The binder, a nanobody, covered a surface of the DUF6129 domain-containing protein where strands, helices and loops meet, mixing nonpolar patches with charged side chains. All structures were computed, and every binding outcome is a prediction drawn from those models rather than a measurement.

Target sequence: MAVAATELTEIERMLGSPEAVTQAFLALRQKFPHLAWIRCDASDVTETPYRSVGAFDLHLLDSADHCAQITDDPGRATGIVLAKRAAGS

Starting binder sequence: QVQLQESGGGLVQAGGSLRLSCAASGSGFRIKYAGWYRQAPGKEREFVAGIIAEDFTQYADSVKGRFTISRDNAKNTVYLQMNSLKPEDTAVYYCAVADKISFPYNAFSESNLDYWGQGTQVTVSS

The two are predicted to dock like this:
Amino acid sequence: MAVAATELTEIERMLGSPEAVTQAFLALRQKFPHLAWIRCDASDVTETPYRSVGAFDLHLLDSADHCAQITDDPGRATGIVLAKRAAGS
Amino acid sequence: QVQLQESGGGLVQAGGSLRLSCAASGSGFRIKYAGWYRQAPGKEREFVAGIIAEDFTQYADSVKGRFTISRDNAKNTVYLQMNSLKPEDTAVYYCAVADKISFPYNAFSESNLDYWGQGTQVTVSS
């Protein structure tokens, strides 16, 4: 199922909180277990982020049947890539 | 240059377990994507399991529930835990890795994998 606008709003809110980065990711996966989640470094992804929030670039993921691609369309997004930016940037 | 050391293959009775390891070494190389592929005699090489980044995993339907792919970042190593092995699992198993995540990603495409192991034989006797 595609990610809803209300879910994106909550994901962005949780990423923007002052909590530790690891705690935010675990909480997000627990709250939204229906979404596919990829955690990587920002240097691993060349596409422009959908949002930049806190220490993360957020990308929308269109995942299906052993395939995965980044999309700009929330209506196609079935997952999230969280790409952590390096310290001091 | 990147070197892959595969281990853990061998002969095992049906219903048994094996754990394959694939350790990558080389200056500055970190596994970002890894997969296990297998080739049985007379058949084309097929996808078994893959892991993108830390924890996004995919499996071939024939191994779901029996095989688990995992990684150890400190050792730059990928594992395939194979449980409930069947004679049909007999094949040469190849580890393949990349130090980049490529989008779009397709688990069945071998073209995005930069480095391949030499293969390790797994034989499951009945």

Residues are numbered sequentially along each chain, not by an antibody scheme. Initially, the binder's CDR1 reached target D41 and D44, CDR2 met R29, A36, I38 and H66, and CDR3 lay against D44 and the loop from H66 to I70. Each round changed the binder and compared it with the reference, the best design up to that point.

## Round 1: Y105N

Y105, in CDR3, lay against target A68 and shared a backbone hydrogen bond with it. The Y105N variant was predicted to bind better and became the reference. N105 only grazed target A68 and Q69, and binder A107 and F108 left target H66, but binder I101 and F103 gained hydrogen bonds to target D44 and E47, respectively. Removing the bulky ring may have let CDR3 settle differently.

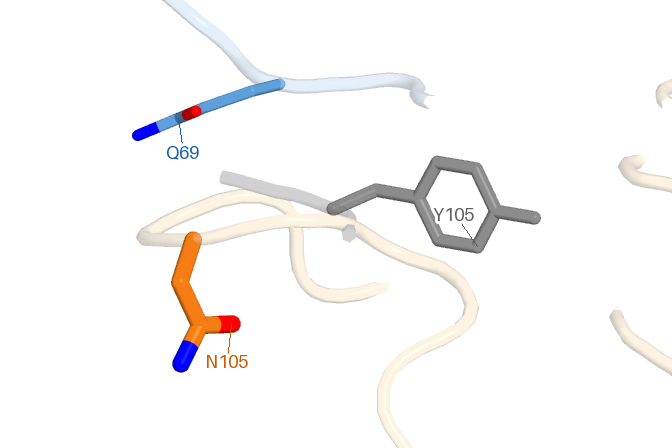
Y105N near target Q69, with the old binder laid onto the new pose, the old side chain gray, the new one orange and target residues blue. These views use one predicted model apiece and draw its polar contacts as dashes; a bond that most other predictions lack is treated as absent in the text.

## Round 2: F103V+N105T

F103 rested on target A68, Q69 and I70 and hydrogen-bonded through its backbone to E47 and I70, while N105 made only glancing contact. F103V+N105T was expected to bind more weakly than the reference. The complex could not be modelled reliably. Valine may have been too small to replace the ring, but neither change was tested alone.

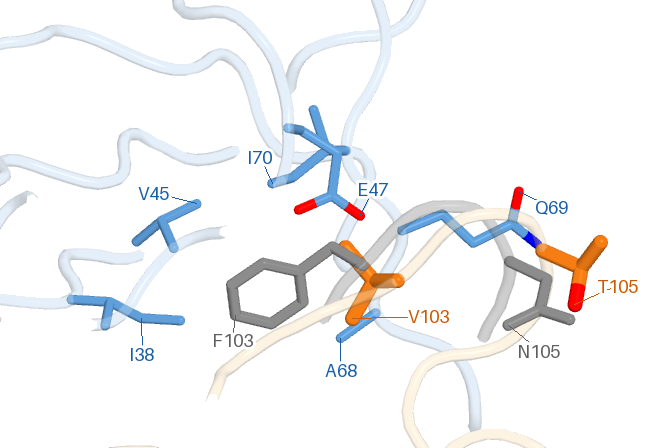
F103V+N105T with target I38, V45, E47, A68, Q69 and I70.

## Round 3: P104R

P104, in CDR3, brushed target E47 and Q69. With P104R in place, predicted binding stayed about level, and the reference was kept. R104 made a backbone hydrogen bond to target E47, and binder F103 gained packing on target E47 and L61 but lost its bond to I70. Gains and losses may have cancelled.

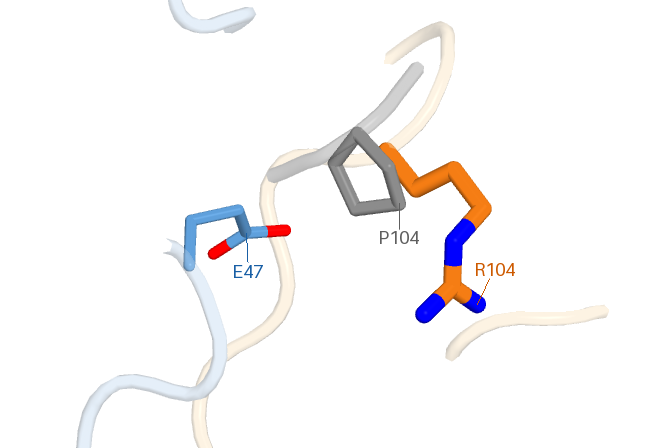
P104R beside target E47.

## Round 4: I52F

I52, in CDR2, sat against I38 on a target strand. I52F appeared detrimental to predicted binding and was dropped. The variant's placement was uncertain, but a rigid aromatic ring may have crowded a space suited to an aliphatic side chain.

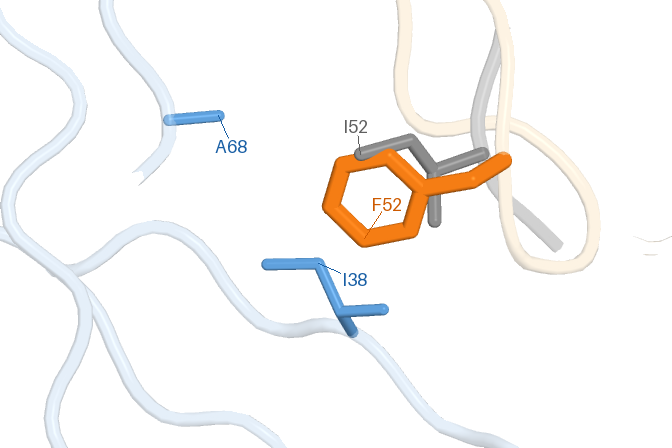
I52F near target I38 and A68.

## Round 5: K100E

K100, in CDR3, lightly touched target S43 and D44. K100E was predicted to bind worse than the reference and was discarded. No dependable pose emerged. Reversing the charge beside the acidic target D44 probably turned attraction into repulsion.

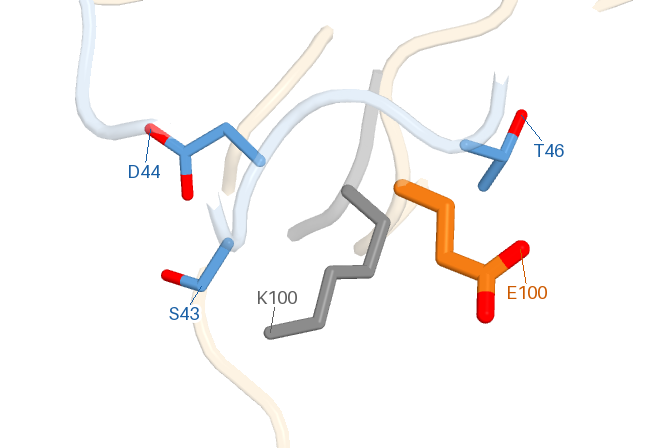
K100E near target S43, D44 and T46.

## Round 6: I52M+I101N

I52 contacted target I38, while I101, in CDR3, rested on target C40 and D44 and paired its backbone with D44 and T46. I52M+I101N was predicted to leave the binder far less able to bind and was rejected. The model gave no trustworthy arrangement. Both positions lost branched nonpolar side chains, plausibly loosening the packing, though their effects could not be separated.

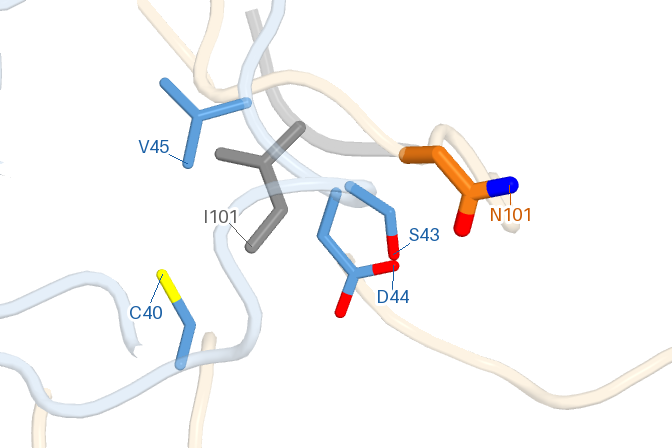
I101N near target C40, S43, D44 and V45, with the variant laid onto the earlier design's pose.

## Round 7: K32N

K32, in CDR1, lay against target D44 and formed a salt bridge with it. The K32N variant was expected to bind about as tightly as the reference and was not adopted. N32 hydrogen-bonded to target D44, while binder R30 took up a salt bridge with it, which may have compensated for the missing lysine.

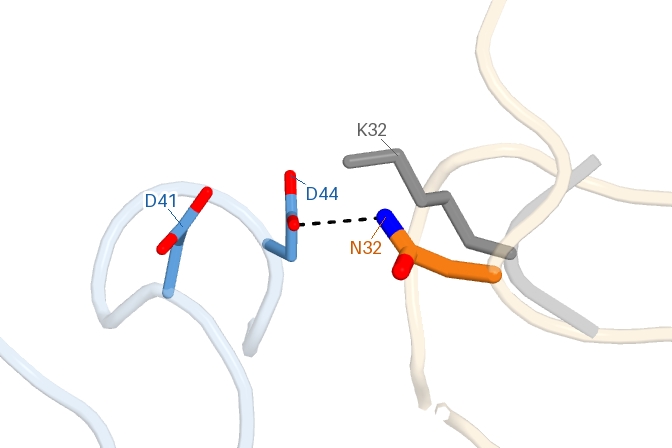
K32N beside target D41 and D44.

## Round 8: N106Q

N106, in CDR3, contacted target C67 and hydrogen-bonded to the backbone of A68. With N106Q in place, predicted binding fell, so the reference stood. Q106 still touched target C67 but lacked the hydrogen bond. Binder I52 also lost target I38, and binder F103 lost its bond to target I70, suggesting that the longer amide disturbed the wider fit.

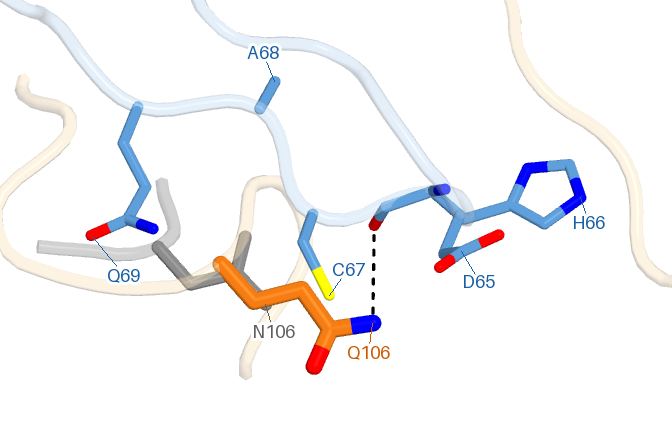
N106Q along the target loop from D65 to Q69.

## Round 9: A53P+D55R

In CDR2, A53 skimmed target I38, R39 and C40, and D55 formed a salt bridge with target R29. A53P+D55R appeared harmful to predicted binding and was set aside. The binding geometry was left unresolved. Arginine could have repelled target R29, or proline could have strained the loop.

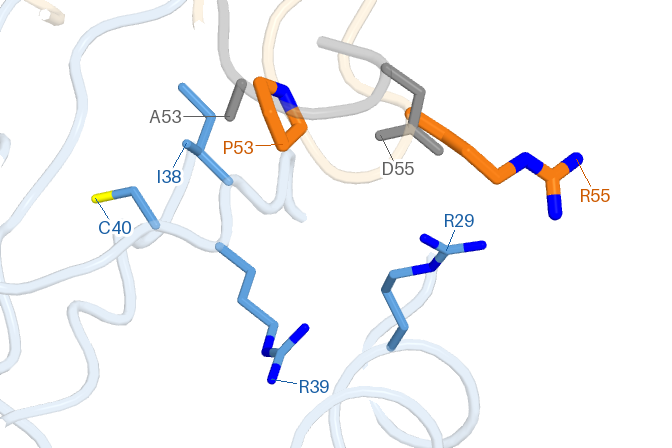
A53P+D55R near target R29, I38, R39 and C40.

## Round 10: Y33L+F108W

Y33, in CDR1, had no persistent target contact, and F108, in CDR3, just reached target A68. Y33L+F108W was predicted to bind better than the reference and replaced it. L33 likewise made no lasting contact, and W108 only brushed target H66 and A68. However, binder F103 gained packing on target V45 and E47, and binder I101 added a backbone hydrogen bond to target T46. The benefit may have come indirectly through loop shape and could not be assigned to either change.

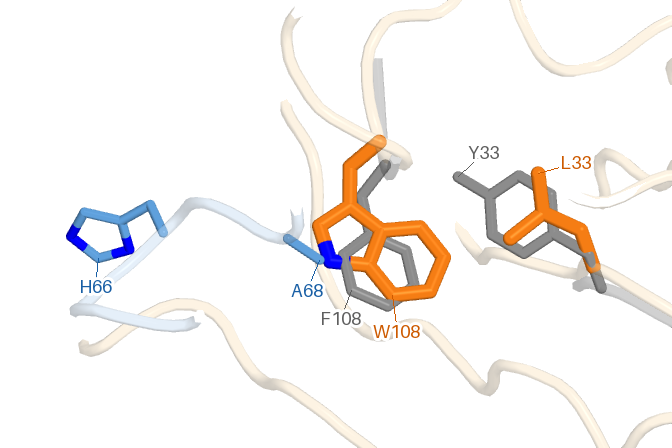
Y33L+F108W with target H66 and A68.

## Round 11: I52V

I52 still leaned on target I38. The I52V variant was predicted to be about equally able to bind and was not retained. V52 preserved that contact, so a smaller branched side chain apparently sufficed where phenylalanine had fared worse.

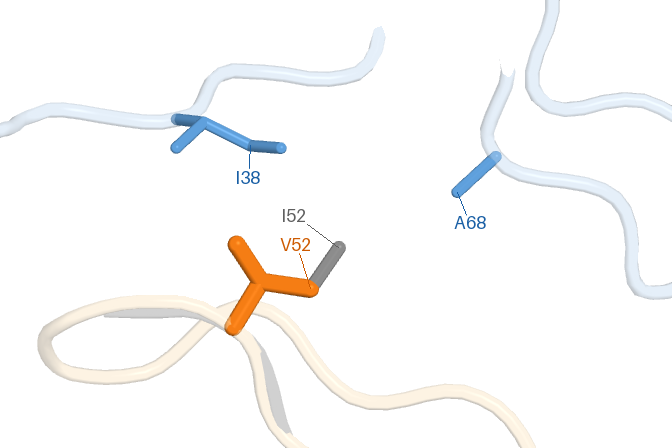
I52V near target I38 and A68.

## Round 12: A53V

A53 lay at the edge of contact with target I38, R39 and C40. A53V was expected to bind about as tightly as the reference, which remained unchanged. V53 packed against target C40, but binder F103 lost target V45 and binder I101 lost a bond to target T46, perhaps offsetting the gain.

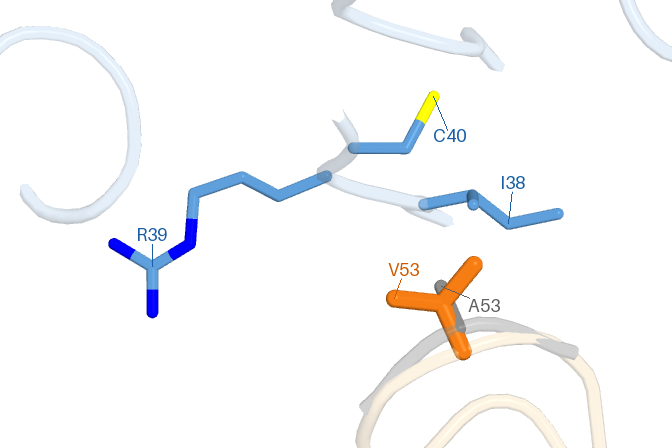
A53V beside target I38, R39 and C40.

## Round 13: F56Q

F56, in CDR2, covered target I38, L61 and S63. With F56Q in place, predicted binding fell sharply, and the change was rejected. The binder could not be positioned with confidence. A flexible polar amide was probably a poor substitute for a broad ring on this largely hydrophobic patch.

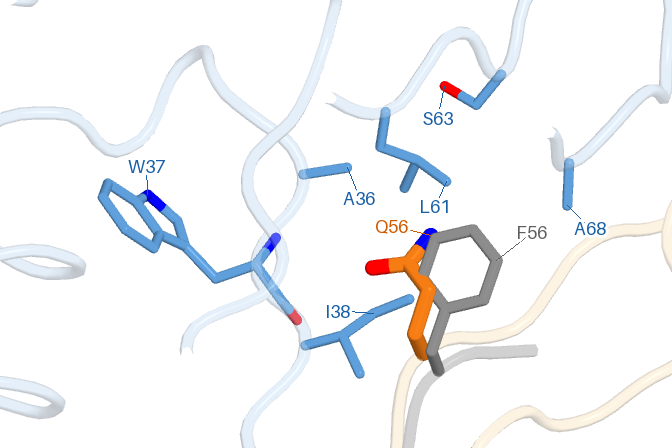
F56Q with target A36, W37, I38, L61, S63 and A68.

## Round 14: I101V

I101 rested on target C40, with backbone bonds to D44 and T46. I101V appeared to matter little for predicted binding and was not carried forward. V101 touched target C40, D44 and V45 and kept the backbone bond to D44, though the T46 bonds were lost. Retaining a branched nonpolar side chain seemed sufficient.

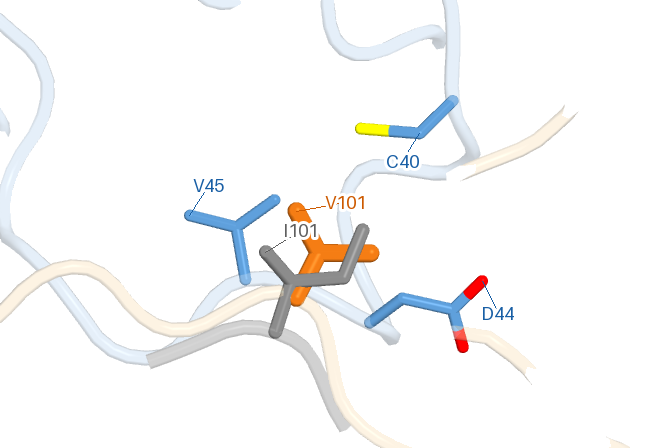
I101V against target C40, D44 and V45.

## Round 15: P104R

P104, now in a binder carrying Y33L+F108W, grazed only target E47. P104R was predicted to bind better than the reference and took its place. R104 again made a backbone hydrogen bond to target E47, and this time binder F103 reached target V81. Replacing proline frees a backbone NH and relaxes the loop, which may have helped seat F103. Given the level result in round 3, any benefit seemed to depend on the surrounding sequence.

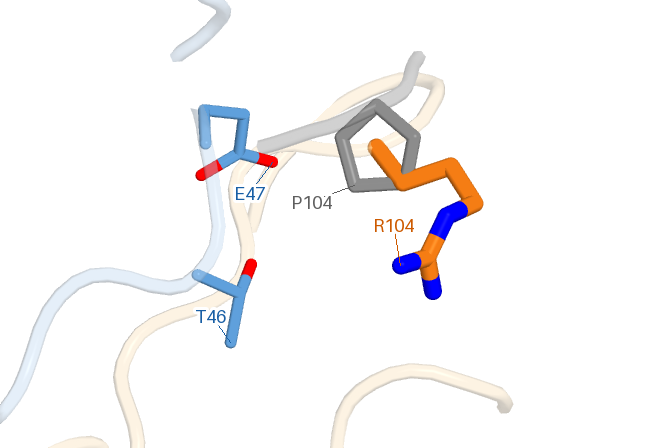
P104R beside target T46 and E47.

## Round 16: I101R+N106I

I101 contacted target C40 and the backbone of D44 and T46, while N106 touched target C67 and bonded to A68. I101R+N106I was predicted to leave the binder much less able to bind and was discarded. R101 gained a salt bridge with target D44 but lost the T46 bond, I106 lost the A68 bond, and binder F103 lost packing on target E47 and V81. The disruption apparently outweighed the new charge pair, though neither change was isolated.

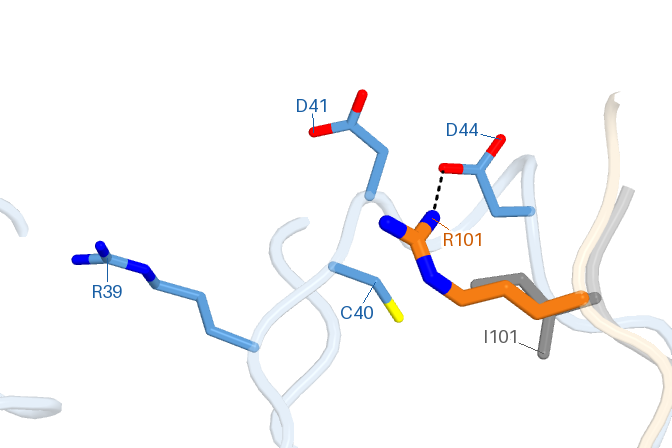
I101R near target R39, C40, D41 and D44.

## Round 17: Y59T

Y59, in CDR2, made marginal contact with target H66. Y59T was expected to bind about as tightly as the reference and was not kept. T59 formed a backbone hydrogen bond to target H66, and the ring it replaced had probably contributed little.

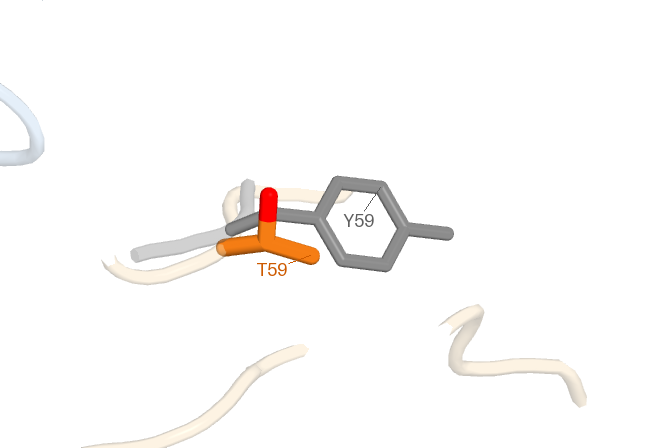
Y59T, with no target residue close enough to be drawn.

## Round 18: N106M

N106 still met target C67 and bonded to the backbone of A68. With N106M in place, predicted binding held roughly steady, leaving the reference unchanged. M106 lost the bond but packed on target C67 and Q69, while binder Q58 bonded to target A68 instead of C67. These contacts may have compensated, so loss of the bond alone did not explain the weaker prediction for N106Q.

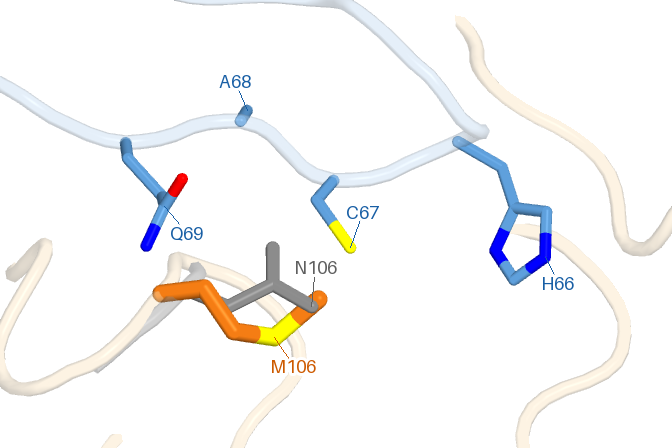
N106M along target H66, C67, A68 and Q69.

## Final design and target preferences

The best design carried Y33L+P104R+Y105N+F108W. It had a confidently modelled interface and was predicted to bind far better than the starting binder.

Final binder sequence: QVQLQESGGGLVQAGGSLRLSCAASGSGFRIKLAGWYRQAPGKEREFVAGIIAEDFTQYADSVKGRFTISRDNAKNTVYLQMNSLKPEDTAVYYCAVADKISFRNNAWSESNLDYWGQGTQVTVSS

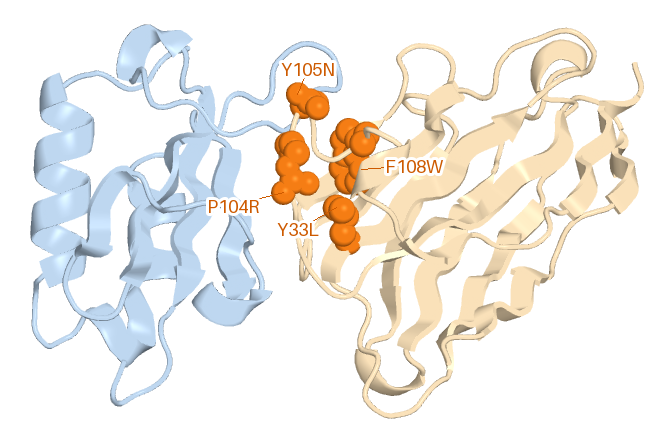
The whole final complex, with the target pale blue, the binder pale orange and side chains differing from the start as orange spheres.

The predictions favored an aromatic ring at binder position 56, over target A36, I38 and L61. They probably also favored one at 103, which contacted target I38, V45, L61, I70 and V81, although it was never changed alone. Isoleucine or valine suited binder position 52 against target I38 and position 101 against target C40. Backbone hydrogen bonds tied CDR3 to target D44, T46, E47 and A68.

Around this core, the models favored lysine at binder position 100 and lysine or asparagine at 32, both near target D44, and asparagine or methionine at 106 against target C67. Binder D55 paired with target R29, but its individual value was untested. The predicted gains came from positions with few direct contacts: asparagine at 105, Y33L+F108W together, and then arginine at 104. The predictions argued against an acid at 100, phenylalanine at 52, glutamine at 56 or 106, and adding a salt bridge at the expense of CDR3 packing.